# Substitutions in a Minibinder Against Cerato-platanin

The target is cerato-platanin from Trametes.

Target sequence: MKLGARFLSTITLFLPAALAVRVSYDELYDNASQDLEALTCADGPNGLETLGYTTLGSLPSFPNVAGAAAVTSFNSPNCGTCWQLTYNGKSINVLAVDHAGDGFVLSLEALDTLTNGQGYTLDVIDAEVQQVQRSQCGL

Starting binder sequence: SEEEEEKMKEDLKEMYELRKERLKKLGEEVEETGSEELREMFEQREKRFKKLAAMYEKYKDTGEFDPEEFENEFVR

Predicted starting complex, target first:
């Protein structure tokens, strides 16, 4: 009794592909006095004014705020969602407050935090993205 | 699509009612506090509300609704 054929099963590790998105900035999102009513995520049951906020500066995550392509319409379910962006091993969490045409558009300060002060110089980066719980953006 | 446009008409009505009430409350707060910062916010919100009200009144009076105008002015 010595005929044990050991079948070596090759385990193919399926690593989930990291989602990568375009990340840029707009200094509109650095303005603490920016009225939320001028942004996509102001109104409706998912709107940030429904939670009692009025300006970007009133948000607990400010200046870590962004326009996001996932915010497609008035009262988008992606309004007030929290997104972890990772660039060169560094991560920040940004709150979705507005529509963007593609990827994420951050405050310059948030992009600088993500890029160790290189936001203006780099202008646009590619970052890994993962949705996280809203509490990670202070909601 | 027809379904998306009908949602936008419902959104127009909801946005009008919400912003009307918020503008009224903000005006009361400006009167109570005399805050210059709040007065400036009131004036900017009133300007946007006049555009929204004009679109809503046109829709109520005539049934006309321009989905691209609504999206461009108030959503995107």
């Amino acid at each position: 009794m010595k005929l044990g054929a050991r079948f070596l099963s090759t385990i193919t590790l399926f690593l989930p592909a990291a989602l990568a998105v375009r990340v840029s900035y707009d200094e509109l999102y650095d303005n603490a006095s920016q009225d939320l009513e001028a942004l996509t995520c102001a109104d409706g049951p998912n709107g940030l004014e429904t939670l009692g906020y009025t300006t970007l500066g009133s948000l607990p995550s400010f200046p870590n705020v962004a326009g996001a392509a996932a915010v497609t319409s008035f009262n988008s379910p992606n309004c007030g969602t929290c997104w972890q962006l990772t660039y060169n091993g560094k991560s920040i969490n940004v709150l979705a407050v507005d529509h963007a045409g593609d990827g994420f558009v951050l405050s310059l300060e948030a992009l600088d935090t993500l890029t160790n002060g290189q936001g203006y110089t780099l202008d646009v980066i590619d970052a890994e993205v993962q949705q996280v719980q809203r509490s990670q953006c202070g909601l | 699509s027809e379904e998306e446009e009908e949602k936008m008409k419902e959104d127009l009505k909801e946005m009008y009612e919400l912003r009307k009430e918020r503008l009224k409350k903000l005006g009361e707060e400006v009167e109570e506090t005399g805050s210059e910062e709040l007065r400036e916010m009131f004036e900017q919100r009133e300007k946007r509300f006049k555009k929204l009200a004009a679109m809503y009144e046109k829709y109520k009076d005539t049934g006309e609704f321009d989905p691209e105008e609504f999206e461009n002015e108030f959503v995107r």

Every structure and every binding effect described here is inferred by computation, not observed in an experiment.

## 1. p.Lys7Leu, p.Met15Tyr and p.Arg76Gln

What happens when two substitutions in the binder's helix 1, p.Lys7Leu and p.Met15Tyr, are combined with p.Arg76Gln at its C-terminal end?

Prediction: the candidate ranks far lower than the starting design, which remains the parent sequence. Originally, binder Met15 packs against target Phe74, while Lys7 and Arg76 only brush target Phe74 and His99. With all three changes, the model no longer settles on a trustworthy placement, so the new contacts cannot be read. Two positive charges disappear together, which may hurt beside an acidic target, but the trio cannot be separated.

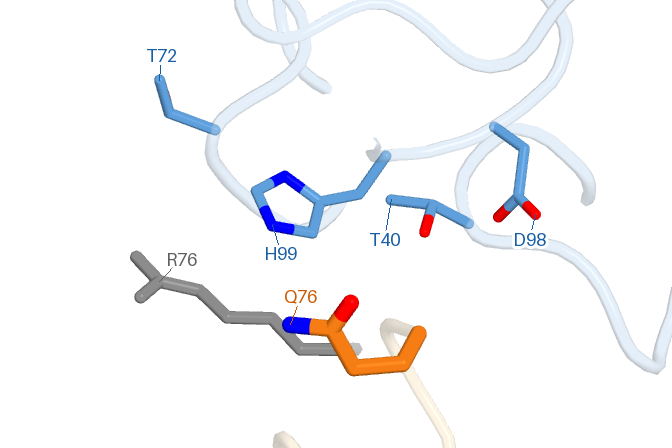
Close-up of p.Arg76Gln laid onto the earlier design's pose, with the old side chain gray, the new one orange, and target residues Thr40, Thr72, Asp98 and His99 blue. Each close-up shows one of several predicted models, with close polar atoms joined by dashes; some don't hold up in repeat predictions, and the text doesn't count them.

## 2. p.Arg22Lys

Does it matter which positively charged residue sits at position 22 of helix 1?

Prediction: p.Arg22Lys is beneficial, and the candidate becomes the parent sequence. Arg22 forms salt bridges with target Asp43 and Glu49 and also packs on Glu49. Lys22 keeps both salt bridges but not the packing. Nearby, binder Arg19 loses its hydrogen bond to the backbone of target Glu37 and its salt bridge with that residue. Retained charge explains why the change is tolerated; the contacts do not show why it is an improvement.

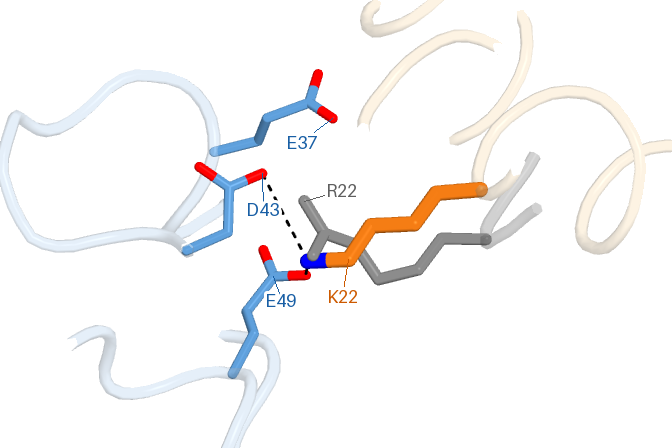
Close-up of p.Arg22Lys with target residues Glu37, Asp43 and Glu49.

## 3. p.Gly27Ala

Can the glycine at position 27, in helix 1, take a methyl group?

Prediction: the effect is neutral, and the parent sequence stays as it is. Neither Gly27 nor Ala27 holds a steady contact with the target. A small, uncharged addition away from the interface would be expected to change little.

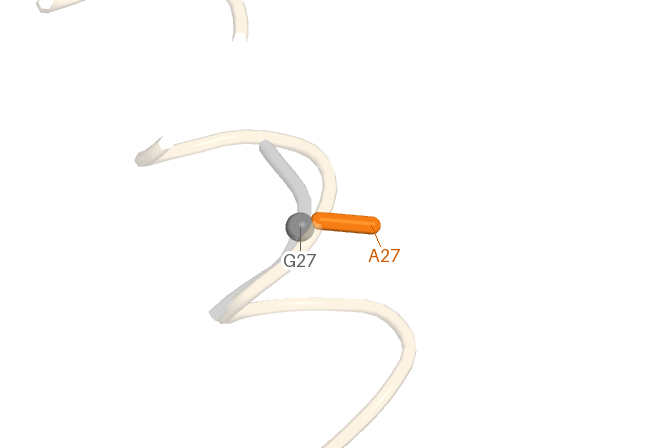
Close-up of p.Gly27Ala, where no target residue is close enough to be drawn.

## 4. p.Glu14Trp, p.Met15Phe and p.Lys22His

How does helix 1 fare with two new aromatic side chains, p.Glu14Trp and p.Met15Phe, alongside p.Lys22His?

Prediction: this candidate is strongly deleterious, and the parent sequence is kept. Before the change, binder Glu14 and Met15 both pack on target Phe74, and Lys22 bridges to target Asp43 and Glu49. Afterward, no reliable pose emerges. The larger rings may crowd the Phe74 contact, and histidine is a less dependable positive charge than lysine, but the combination does not reveal which substitution does the damage.

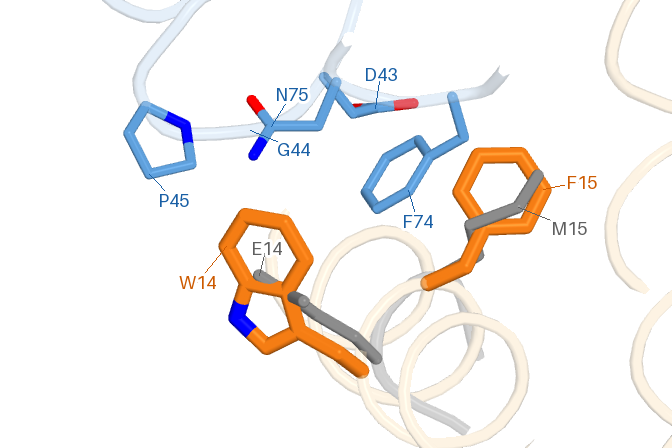
Close-up of p.Glu14Trp and p.Met15Phe with target residues Asp43, Gly44, Pro45, Phe74 and Asn75.

## 5. p.Val75Ile

What does one extra carbon do at position 75, in the loop near the binder's C-terminus?

Prediction: affinity is higher, and p.Val75Ile enters the parent sequence. The binder's backbone at this position keeps its hydrogen bond to target Thr40. Where Val75 makes only that contact, Ile75 also packs on target Thr40, Ser73, Phe74 and His99. The likely reason is size: a larger nonpolar side chain covers more of this surface.

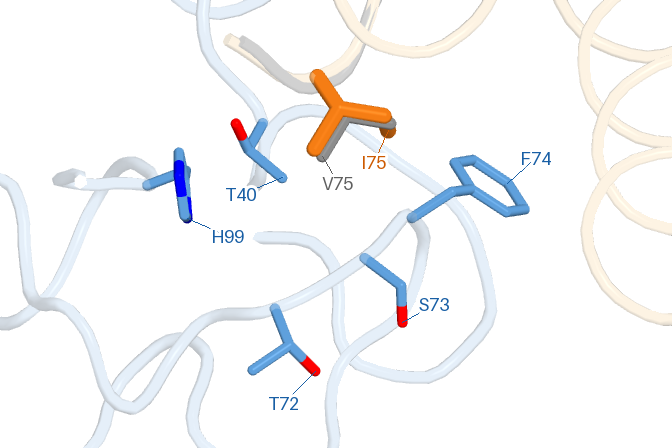
Close-up of p.Val75Ile with target residues Thr40, Thr72, Ser73, Phe74 and His99.

## 6. p.Glu57Phe

Could a bulky aromatic replace the acidic residue at position 57 of helix 2?

Prediction: the effect is negative, and the parent sequence is unchanged. Neither Glu57 nor Phe57 has a steady target contact, so the interface offers no direct explanation. The substitution trades a charged side chain for a nonpolar one that finds no partner on the target.

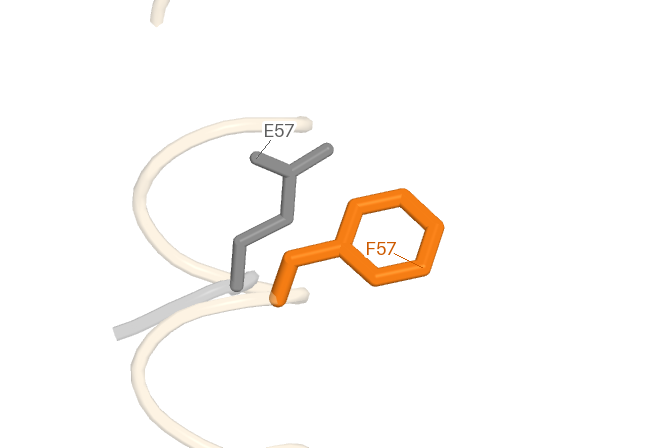
Close-up of p.Glu57Phe, where no target residue is close enough to be drawn.

## 7. p.Phe42Tyr and p.Ile75Leu

What is the joint effect of adding a hydroxyl in helix 2, through p.Phe42Tyr, and reshaping the loop side chain, through p.Ile75Leu?

Prediction: the pair ranks higher, and both substitutions are carried forward. Position 42 has no steady target contact before or after. At position 75, Leu75 still packs on target Ser73 and His99, but the packing on Thr40 and Phe74 is gone, as is the backbone hydrogen bond to Thr40. Fewer contacts accompany a better ranking, so the contact pattern does not explain the gain, and neither substitution can claim it.

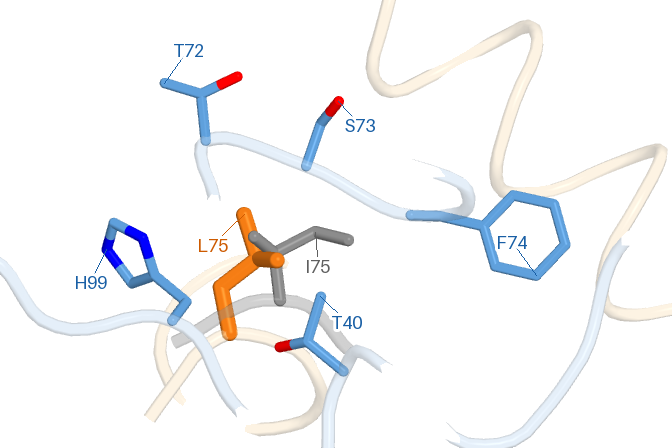
Close-up of p.Ile75Leu with target residues Thr40, Thr72, Ser73, Phe74 and His99.

## 8. p.Glu10Lys and p.Asp61Asn

Does the binder respond to p.Glu10Lys in helix 1 and p.Asp61Asn in helix 2, which together make it less acidic?

Prediction: the ranking is essentially unchanged, and the parent sequence stands. Neither position has a steady target contact in either version. Charge changes here, away from direct contact, appear to matter little as a pair, although opposing small effects could cancel.

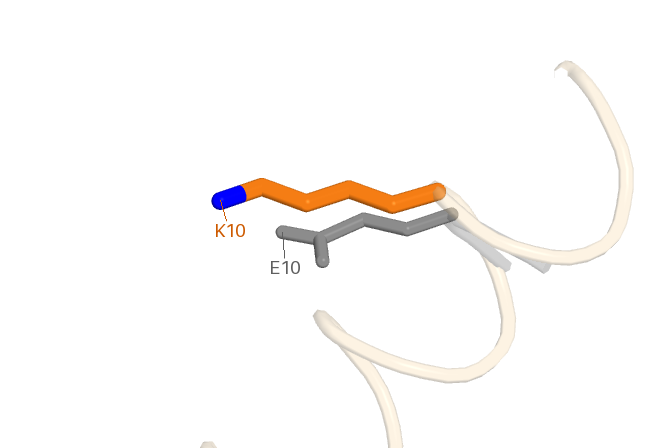
Close-up of p.Glu10Lys, where no target residue is close enough to be drawn.

## 9. p.Tyr16Phe

Is the hydroxyl of Tyr16, in helix 1, dispensable?

Prediction: p.Tyr16Phe is strongly deleterious, so Tyr16 stays in the parent sequence. The substitution removes only that polar group, and neither side chain steadily touches the target. The contacts therefore leave the large drop unexplained; the hydroxyl may matter within the binder itself.

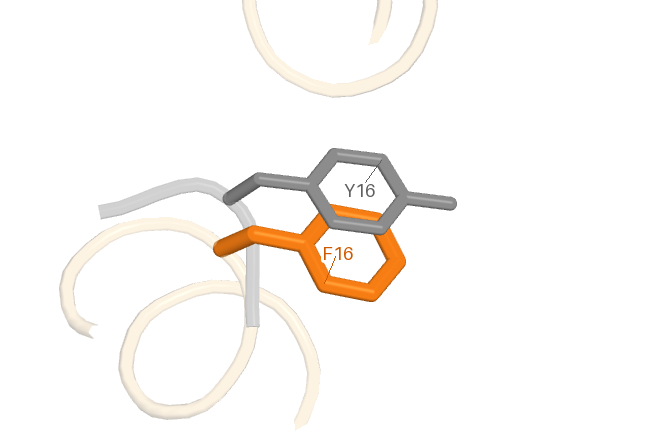
Close-up of p.Tyr16Phe, where no target residue is close enough to be drawn.

## 10. p.Lys22Tyr and p.Leu75Tyr

Can tyrosine serve at both position 22 in helix 1 and position 75 in the loop?

Prediction: affinity is far lower, and the parent sequence is retained. In that parent, Lys22 forms salt bridges with target Glu37, Asp43 and Glu49; Tyr22 merely packs on Asp43. Tyr75 exchanges Leu75's contact with target His99 for one with Phe74, while keeping Ser73. The whole pose shifts, and binder Arg45 and Arg48 lose contacts with target Glu37 and Ala38. Loss of positive charge at position 22 is a plausible contributor, though the two substitutions are not separated.

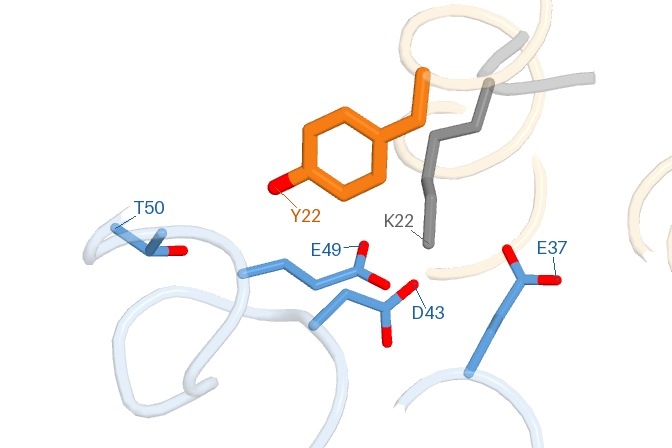
Close-up of p.Lys22Tyr with target residues Glu37, Asp43, Glu49 and Thr50.

## 11. p.Glu17Phe, p.Leu38Lys and p.Glu71Lys

What follows from changing one residue in each helix: p.Glu17Phe in helix 1, p.Leu38Lys in helix 2 and p.Glu71Lys in helix 3?

Prediction: the combination is beneficial, and all three substitutions join the parent sequence. None of these positions steadily contacts the target, before or after. Elsewhere, binder Leu18 now packs on target Phe74, and binder Arg76 forms a salt bridge with target Asp98. The binder also becomes less acidic, which may suit an acidic target surface, but the contributions remain unresolved.

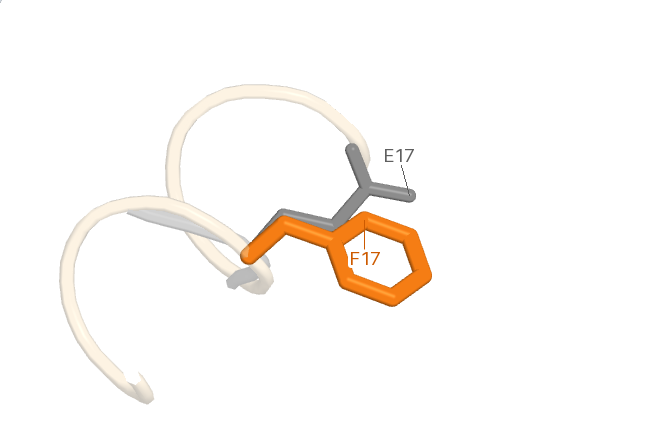
Close-up of p.Glu17Phe, where no target residue is close enough to be drawn.

## 12. p.Lys22Arg and p.Phe74Met

How does restoring arginine at position 22 work alongside p.Phe74Met in the binder's helix 3?

Prediction: the candidate ranks far lower, and the parent sequence is kept. Arg22 retains salt bridges with target Asp43 and Glu49 and packs on Glu49, but loses the bridge to Glu37. Binder Met74 gains a backbone hydrogen bond to target Thr40, which binder Phe74 only grazes. Meanwhile, binder Lys7 loses its hydrogen bond to target Ser73, and Leu18 loses its packing on target Phe74. Those losses may outweigh the gains, but the pair hides which substitution is responsible.

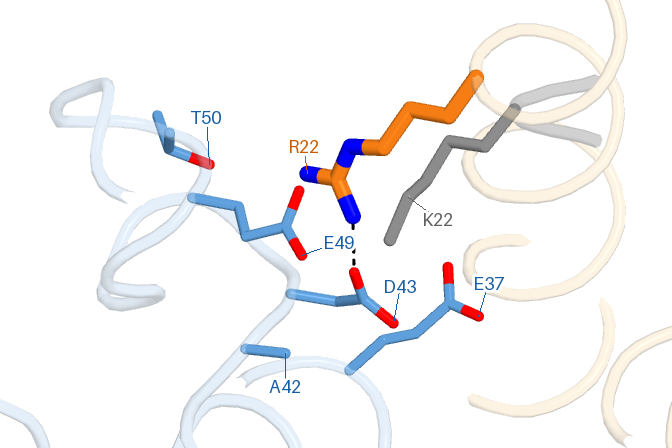
Close-up of p.Lys22Arg with target residues Glu37, Ala42, Asp43, Glu49 and Thr50.

## 13. p.Leu18Lys

Would a positive charge serve better than a nonpolar side chain at position 18 of helix 1?

Prediction: p.Leu18Lys is strongly deleterious, and Leu18 remains. Leu18 packs on target Asp43 and Phe74, whereas Lys18 just grazes Gly44. Binder Lys7 also loses its hydrogen bond to target Ser73. A charged side chain is probably a poor substitute for nonpolar packing against Phe74, even with acidic Asp43 nearby.

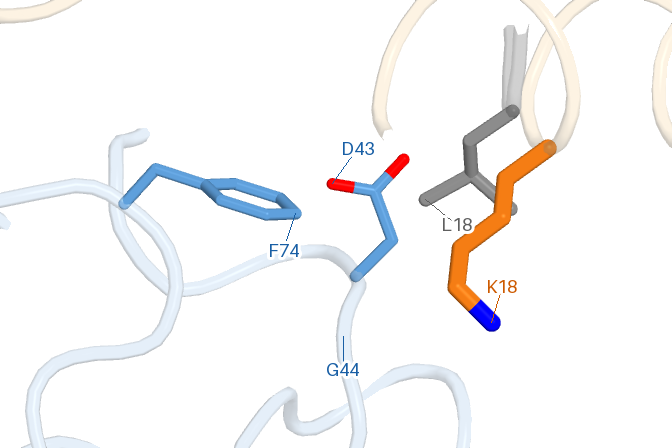
Close-up of p.Leu18Lys with target residues Asp43, Gly44 and Phe74.

## 14. p.Arg19Thr

What does helix 1 lose or gain when Arg19 becomes a short, uncharged residue?

Prediction: the effect is strongly negative, leaving the parent sequence as it was. Arg19 packs on target Glu37 and forms a salt bridge with Asp43; Thr19 makes only slight contact with either. Binder Lys22 and Arg45 also lose salt bridges with Glu37, despite a new hydrogen bond from Arg48 to that residue's backbone. Threonine cannot replace the missing charge, which likely explains much of the drop.

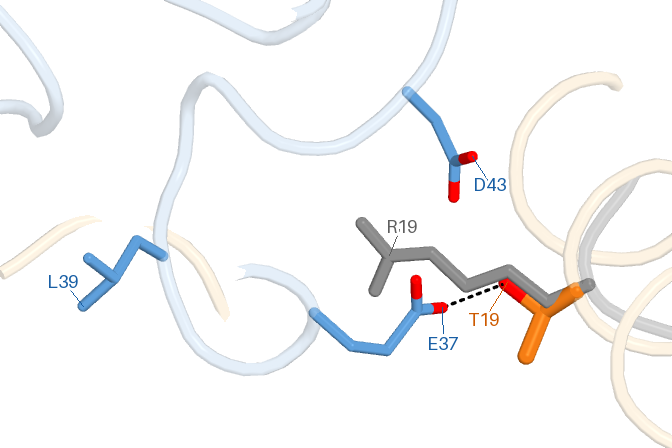
Close-up of p.Arg19Thr with target residues Glu37, Leu39 and Asp43.

## 15. p.Asp11Glu

Is a slightly longer acidic side chain equivalent at position 11 of helix 1?

Prediction: affinity is far lower, and Asp11 is retained. Both Asp11 and Glu11 pack on target Phe74, so that contact survives. What disappears is binder Lys7's hydrogen bond to the backbone of Phe74. Since charge is conserved, the added length may disturb this neighborhood, though the contacts only partly account for so large an effect.

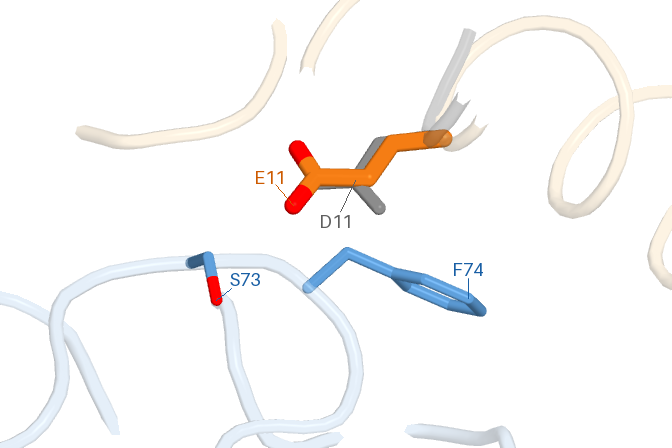
Close-up of p.Asp11Glu with target residues Ser73 and Phe74.

## 16. p.Met15Leu, p.Lys22Tyr and p.Arg48His

Can the interface accommodate p.Met15Leu and p.Lys22Tyr in helix 1 together with p.Arg48His in helix 2?

Prediction: the candidate ranks far lower, and the parent sequence is unchanged. There, Met15 packs on target Phe74, Lys22 bridges to Glu37, Asp43 and Glu49, and Arg48 bridges to Asp35 and Glu37 while packing on Glu37 and Ala38. The altered binder has no dependable modelled pose. Weakening positive charge at two positions is a reasonable suspect, but no single substitution can be blamed.

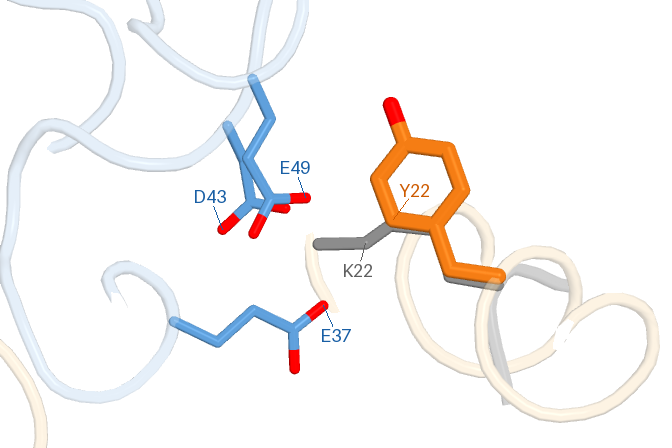
Close-up of p.Lys22Tyr with target residues Glu37, Asp43 and Glu49.

## The resulting design

The best-ranked sequence is the candidate from trial 11. It carries p.Glu17Phe, p.Arg22Lys, p.Leu38Lys, p.Phe42Tyr, p.Glu71Lys and p.Val75Leu, and its predicted affinity is far higher than that of the starting design.

Final binder sequence: SEEEEEKMKEDLKEMYFLRKEKLKKLGEEVEETGSEEKREMYEQREKRFKKLAAMYEKYKDTGEFDPEEFKNEFLR

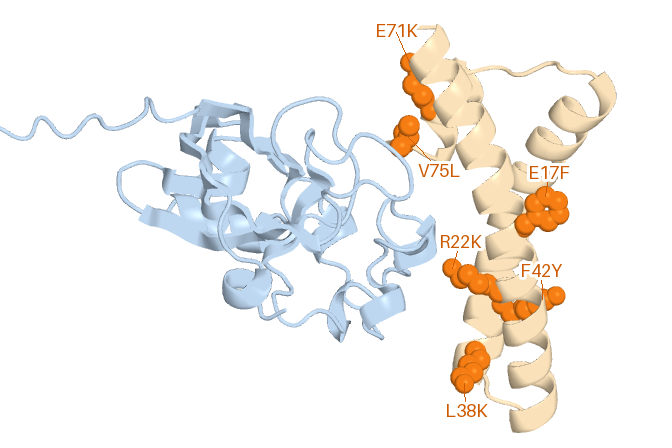
The whole final complex, with the target pale blue, the binder pale orange, and the side chains that differ from the start shown as orange spheres.

## What this target wants from a binder

The predictions favor positive charge facing the target's acidic residues. Binder Arg19, Lys22, Arg45 and Arg48 engage target Asp35, Glu37, Asp43 and Glu49, while Arg76 reaches Asp26 and Asp98. Arg19 has the clearest support, because its replacement is tested alone. At position 22, lysine ranks above arginine in the direct comparison; tyrosine and histidine appear only in unsuccessful combinations. Arg45 is never varied.

Around target Phe74, the predictions favor keeping Leu18 nonpolar and Asp11 at its present length. Met15 also packs there, and tyrosine, phenylalanine and leucine all accompany large losses at that position, but never alone. Lys7 adds hydrogen bonds to Ser73 and the backbone of Phe74. In the C-terminal loop, isoleucine outranks valine at position 75; leucine's further gain arrives with p.Phe42Tyr and remains shared.

It is best to avoid removing the positive charges, placing charge at position 18, or assuming that residues without target contacts are free to change. Gly27 tolerates alanine, yet p.Tyr16Phe is strongly deleterious and p.Glu57Phe is also unfavorable. The benefit of the changes at positions 17, 38 and 71 belongs to the group until each is tested separately.